Q: The target is a lipocalin-like domain-containing protein from Bacteroidota, or possibly one domain of it: MKTLLAGFAVAIAALACTNGSAEQSTTTPALVGTWQLQRGTLIEKGDTTVTDYTKKVSFIKIINDTHFAFMQHDLNKGADSTAVFVAGGGRYELNGNQYTEHLEYCNDRQWEGHDFTFTITLKGDTLVQQGVEKIEKAGIDRLNIEQYVRVKP

The starting minibinder is: RRRRRRRTMPVYVLIAIDDDGNILLEAVIDADITEEELEEHAEELRREAREEYGTDDPEIEVNRYEVSA

Structure prediction before any mutation:
């Protein structure tokens, strides 16, 4: 039993309590993990586009207790006109089923500095993320629906 | 006769989910429909999930959004 707890540490802990605004939590154990995108649906300007992410590309999202990151590449090593590389990330917050991404990093720089709030449905090893993405000066106003499966260790 | 405001359209997203959390089917309805019509779509999606996947009682999750037309 380790019992040497100096009383002055109580005063430091009290100061930490007075700074409780720094103790906000944005994490949930169930959301933390690596997620493989299966299917994306975009609705934009009356058009619906469905993309099968299980073919020709691979897209993962990594979520730890404070940050999300995503990356996508084509499965042909960038060798032709079908080459794709996408990456981005930032901090996130989760409040019930409302998941907010602060997109701080993106290979498409016009997306940087914008916040996007999604409704998530998380059941076991499946995750659905859906919500409106809007960036007025870039002319972006779309509904994005993403279906993920958990990547197992 | 048309309103002078920027036009938006409702979009409904219906997802059929089995007991294990697997997403079986997705339906997107980009139309202004009645509650009765929405329920008809939900029941059709449920029937399709049972027929294609053999799921006894899939859950249908419904969400509504507004997007620019």
């Amino acid at each position: 039993m380790k019992t040497l707890l100096a009383g002055f540490a109580v005063a430091i802990a009290a100061l930490a309590c007075t700074n409780g605004s720094a103790e906000q939590s944005t994490t949930t154990p169930a959301l933390v993990g690596t997620w493989q995108l299966q299917r994306g649906t975009l609705i934009e300007k009356g058009d619906t586009t469905v993309t099968d992410y299980t073919k020709k590309v691979s897209f993962i999202k990594i979520i730890n207790d404070t940050h999300f990151a995503f990356m996508q590449h084509d499965l042909n090593k960038g060798a032709d006109s079908t080459a794709v590389f996408v990456a981005g990330g930032g901090r996130y917050e989760l409040n019930g089923n409302q998941y907010t991404e602060h997109l701080e990093y993106c290979n498409d720089r016009q997306w940087e500095g914008h916040d996007f709030t999604f409704t998530i449905t998380l059941k076991g090893d499946t995750l659905v993320q859906q919500g409106v993405e809007k960036i007025e000066k870039a002319g972006i106003d779309r509904l994005n629906i993403e279906q993920y499966v958990r990547v197992k260790p | 006769r048309r309103r002078r405001r920027r036009r938006t359209m409702p979009v409904y997203v219906l997802i059929a989910i089995d007991d294990d959390g697997n997403i079986l089917l997705e339906a997107v309805i980009d139309a202004d429909i009645t509650e009765e019509e929405l329920e008809e779509h939900a029941e059709e999606l449920r029937r399709e999930a049972r027929e294609e996947y053999g799921t006894d009682d899939p859950e249908i999750e419904v969400n509504r959004y507004e997007v620019s037309a």

Where do they meet?

A: The binder's strands lie across a sheet of the target, with hydrophobic contacts at the target's Ile43, Val128, Leu143 and Ile145 and polar ones at sites including Arg39, Thr41, Thr121, Lys123, Gln130 and Gln147. All structures and outcomes here are computed, not measured, with each swap judged by comparing predicted interfaces.

Q: What does V28L+N63R do?

A: The variant ranks lower. In the parent, the binder's Val28 rests on the target's Ile43, and its Asn63 on the target's Gln130. Both replacements are bulkier and might crowd the interface, but the variant has no reliable placement, and neither swap can be singled out.

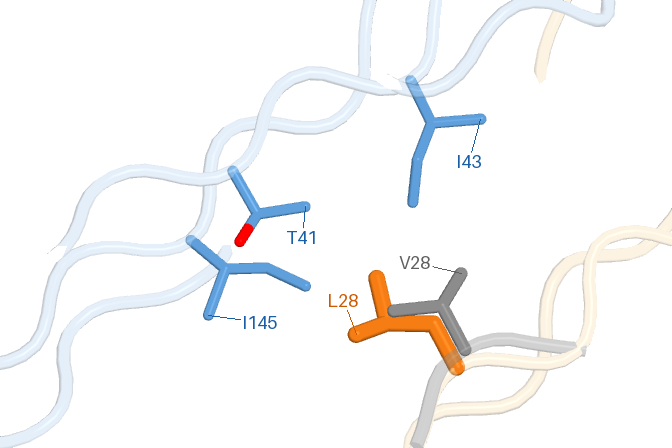
V28L near the target's Thr41, Ile43 and Ile145, with the old side chain gray, the new one orange and target residues blue. These views use one predicted model apiece and draw its polar contacts as dashes; the text counts only contacts that most of the models share.

Q: And E26N, in the second strand?

A: It is predicted to diminish binding. The binder's Glu26 forms a salt bridge with the target's Arg39 and hydrogen bonds with Thr41 and Gln147. Asparagine is shorter and neutral, so it probably cannot sustain that network, though the variant's docking is too uncertain to tell.

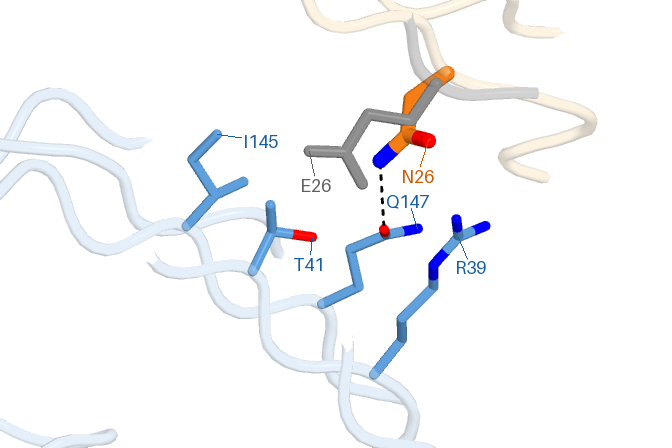
E26N with the target's Arg39, Thr41, Ile145 and Gln147.

Q: What about E61D+N63D, in the third strand?

A: This pair ranks below the parent. The binder's Glu61 lies against the target's Thr121 and hydrogen-bonds to it. Aspartate shortens that reach, while the other swap puts a charge beside the target's Gln130. Either could be costly, and no dependable model of the complex emerges.

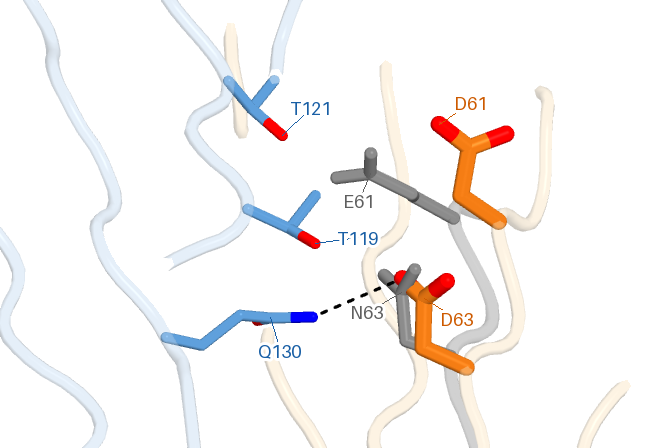
E61D+N63D with the target's Thr119, Thr121 and Gln130.

Q: How does E26R fare?

A: Predicted binding drops. A positive side chain replaces the partner of the target's Arg39, so repulsion is plausible, although the new arrangement is unresolved. Like asparagine, arginine lacks the parent's negative charge.

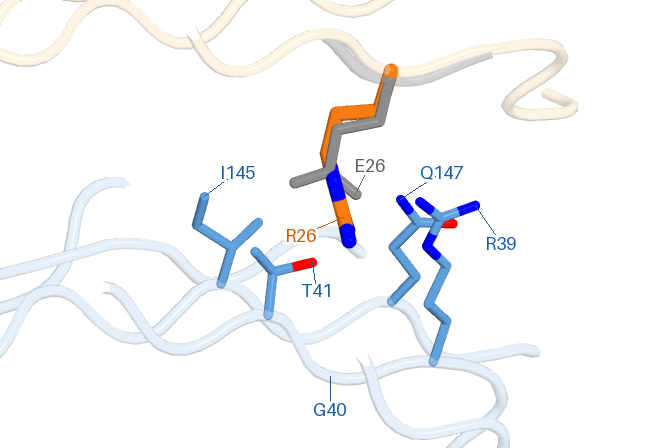
E26R, laid onto the parent's pose, with the target's Arg39, Thr41, Ile145 and Gln147.

Q: What happens with S68I, near the C-terminus?

A: The ranking is about the same. Isoleucine still touches the target's Asp141 but cannot make serine's hydrogen bond. The binder moves, gaining hydrogen bonds to the target's Gln147 while its Ile17 leaves the target's Lys123. These changes may cancel, and the parent keeps Ser68.

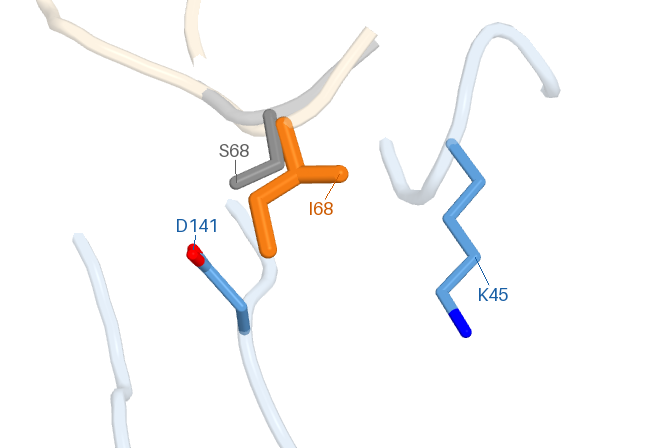
S68I with the target's Lys45 and Asp141.

Q: And I23L+E61F?

A: This variant ranks far higher and becomes the parent. In the binder's loop, Leu23 keeps isoleucine's contact with the target's Gln147 but loses Val128. The binder's Phe61 gives up glutamate's hydrogen bond and lies against the target's Thr121, which the binder's Ile15 now reaches too. Covering threonine's methyl group with nonpolar side chains may be favorable, but the credit belongs to the pair.

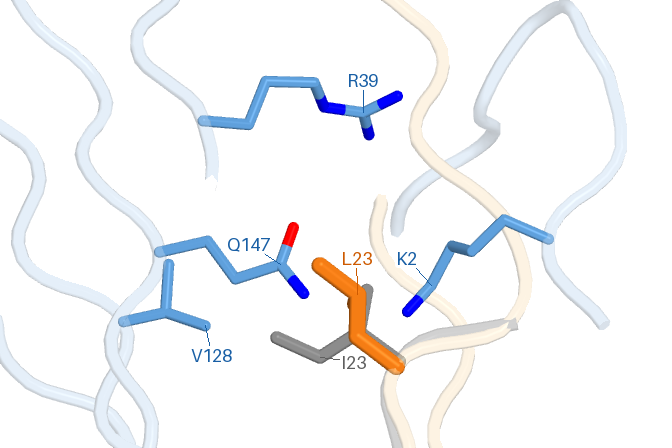
I23L, with the old binder laid onto the new pose, near the target's Arg39, Val128 and Gln147.

Q: What does Y65F do in the third strand?

A: It is predicted to boost binding and is carried forward. Without the hydroxyl, the ring loses its hydrogen bonds to the target's Gln130 and its contact with Val132, but stays against Gln130, Gly131 and Leu143. The binder's Glu26 also gains a hydrogen bond to the target's Gln147. Perhaps the hydroxyl's bonds do not repay the cost of taking it out of water.

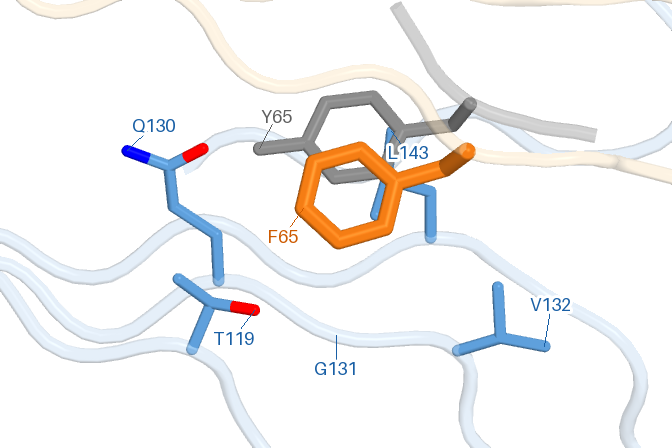
Y65F with the target's Gln130, Gly131, Val132 and Leu143.

Q: How about L24M+E66M?

A: There is no real change in rank, so the parent stays. The binder's Met24 reaches the target's Gln147, where leucine has no stable contact, and its Met66 only grazes the target's Val132, as glutamate does. The binder's Leu23 meanwhile loses that same Gln147, and other contacts come and go, suggesting an even trade.

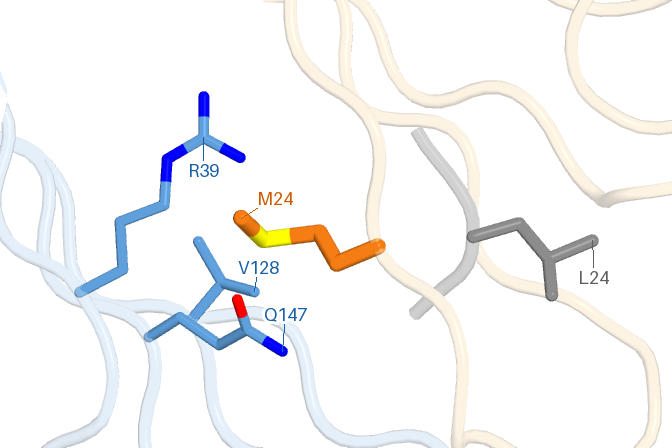
L24M with the target's Arg39, Val128 and Gln147.

Q: And D19N, in the loop?

A: It ranks level with the parent and is not kept. Both side chains merely brush the target's Lys123, so a negative charge here seems to matter little.

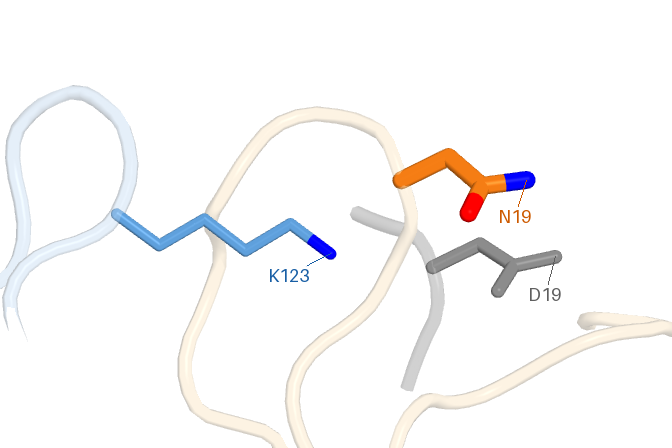
D19N beside the target's Lys123.

Q: What comes of L45H, in the helix?

A: The variant ranks lower. Neither residue has a lasting contact with the target, yet the binder shifts and its Glu26 loses the hydrogen bond to the target's Gln147. A polar ring might disturb the binder's own packing, but the contacts do not establish a cause.

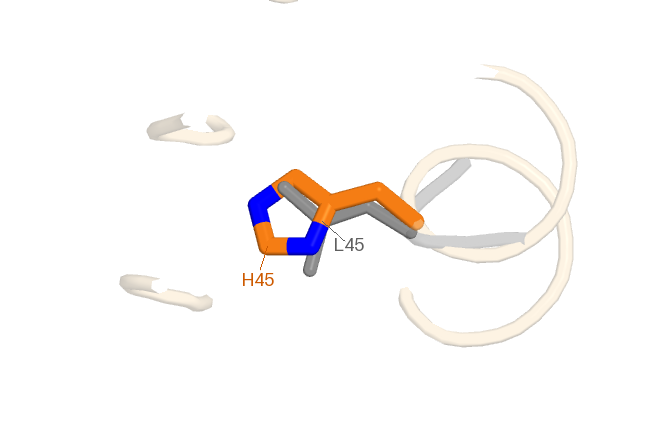
L45H, with the old binder laid onto the new pose and no target residue close enough to draw.

Q: What about N63Y?

A: Predicted binding is essentially unchanged, and Asn63 stays. In the current parent, that asparagine only skims the target's Thr119, Thr121 and Gln130. Tyrosine settles against Thr119 and Gln130 and hydrogen-bonds to Thr121, but the binder's Ile15 loses its hold on that threonine, possibly offsetting the gain.

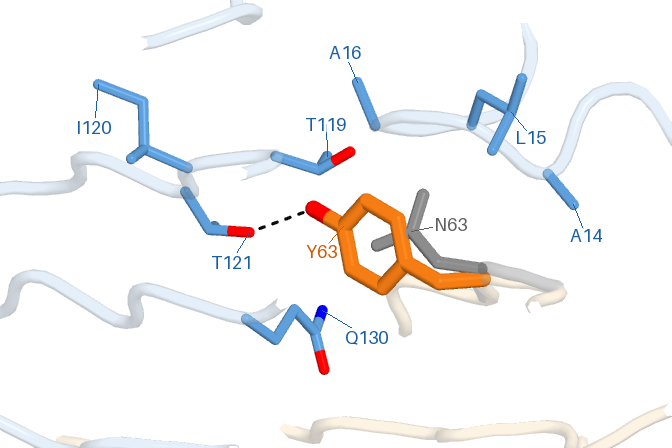
N63Y, with the old binder laid onto the new pose, near the target's Thr119, Thr121 and Gln130.

Q: And I15S, in the first strand?

A: It ranks far lower. The binder's Ile15 covers the target's Thr121 and Val128, whereas serine loses both and hardly reaches Gln130. The hydrogen bond from the binder's Glu26 to the target's Gln147 goes too. A small polar side chain probably leaves a gap where the interface needs hydrophobic bulk.

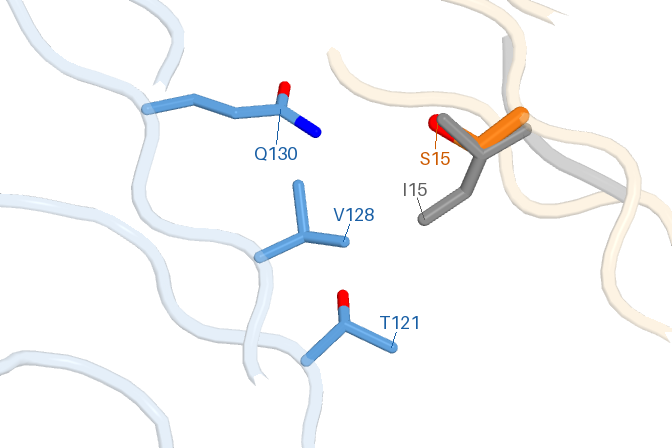
I15S with the target's Thr121, Val128 and Gln130.

Q: How does E26Y+A27T do?

A: The pair is predicted to diminish binding. The binder's Tyr26 leans on the target's Arg39 and Ile145 and hydrogen-bonds to Thr41, but lacks glutamate's salt bridge and its bond to Gln147. Binder position 27 makes no consistent contact either way. The result fits a preference for glutamate at 26, though A27T could contribute.

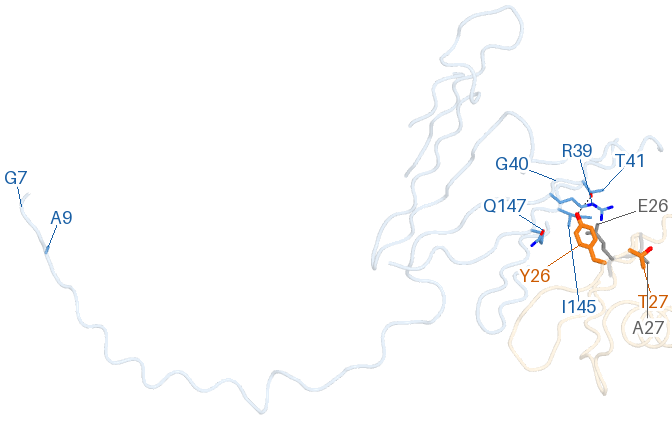
E26Y+A27T with the target's Arg39, Thr41, Ile145 and Gln147.

Q: What does L24V do?

A: It ranks below the parent. Neither side chain steadily engages the target. As the binder resettles, its Leu23 gains the target's Val128 and its Val11 loses the target's Leu143. The effect looks indirect, and these contacts do not clearly explain it.

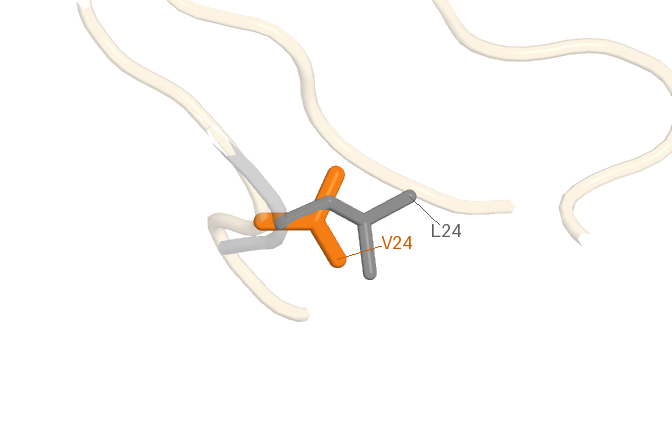
L24V, with the old binder laid onto the new pose and no target residue within drawing range.

Q: And I17F, in the first strand?

A: This swap is predicted to boost binding, giving a new parent. Isoleucine touches only the target's Lys123, while the ring spans Thr121, Lys123 and Thr126. The binder's Phe61 now meets that lysine too, and its Phe65 regains the target's Val132. Broader nonpolar coverage apparently outweighs the lost hydrogen bonds from the binder's Asp18 backbone to the target's Lys123 and from its Glu26 to the target's Gln147.

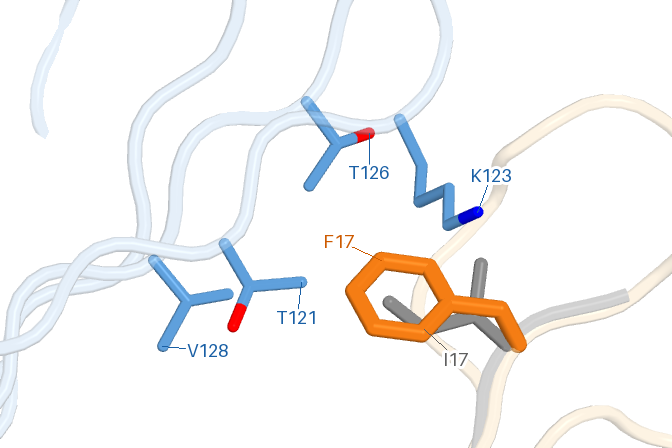
I17F, with the old binder laid onto the new pose, near the target's Thr121, Lys123, Thr126 and Val128.

Q: What about L14I+E37W?

A: The variant ranks lower and is dropped. These binder positions, in the first strand and the helix, make no sustained target contact before or after. The binder's Leu23 and Glu26 actually regain the target's Val128 and Gln147, respectively, so the contacts leave the decline unexplained.

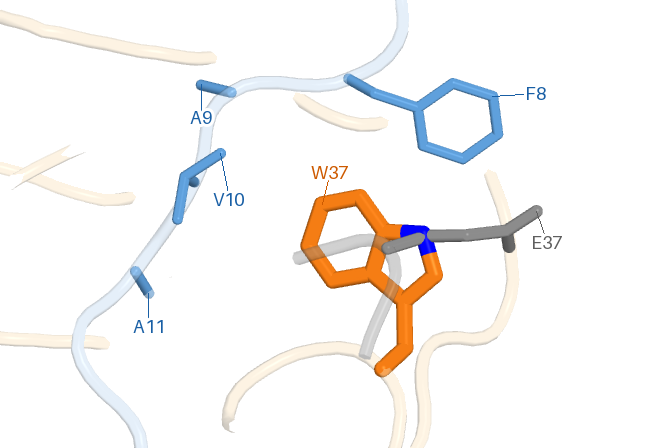
E37W with the target's Phe8, Ala9, Val10 and Ala11.

Q: Which design is best overall?

A: The one carrying I17F+I23L+E61F+Y65F, which ranks far higher than the start and has a confidently predicted interface: RRRRRRRTMPVYVLIAFDDDGNLLLEAVIDADITEEELEEHAEELRREAREEYGTDDPEIFVNRFEVSA

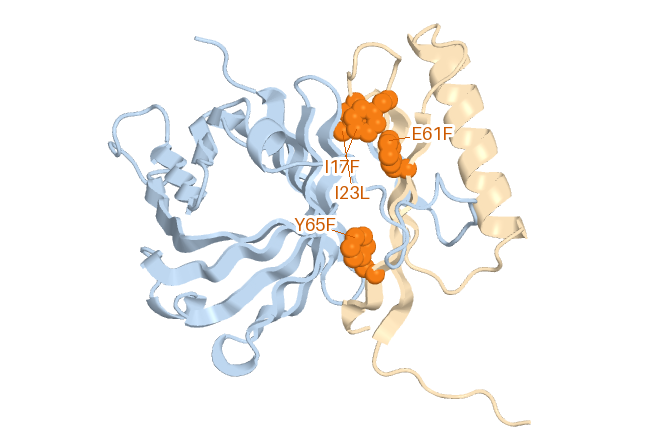
The final complex, with the target pale blue, the binder pale orange and side chains that differ from the start as orange spheres.

Q: What does this target want from a binder?

A: The predictions favor nonpolar coverage of its sheet: isoleucine at binder position 15 over the target's Thr121 and Val128, phenylalanine at 17 across Thr121, Lys123 and Thr126, and phenylalanine at 65 against Gln130 through Val132 and Leu143. The binder's Phe61 and Leu23 are favored as a pair, and its Val11, Val13, Val28 and Val67 extend the hydrophobic surface.

Among polar residues, glutamate is preferred at binder position 26, near the target's Arg39, although in the final model it hydrogen-bonds to Thr41 without a clear salt bridge. The binder's Glu59 pairs with the target's Lys123 and its Gly21 backbone bonds to the target's Thr126, though neither is varied.

The predictions argue against a small polar residue at 15, replacing Glu26, and assuming that positions off the interface, such as Leu24 and Leu45, are free to change. Extra hydrogen bonds or contacts alone do not ensure a higher rank.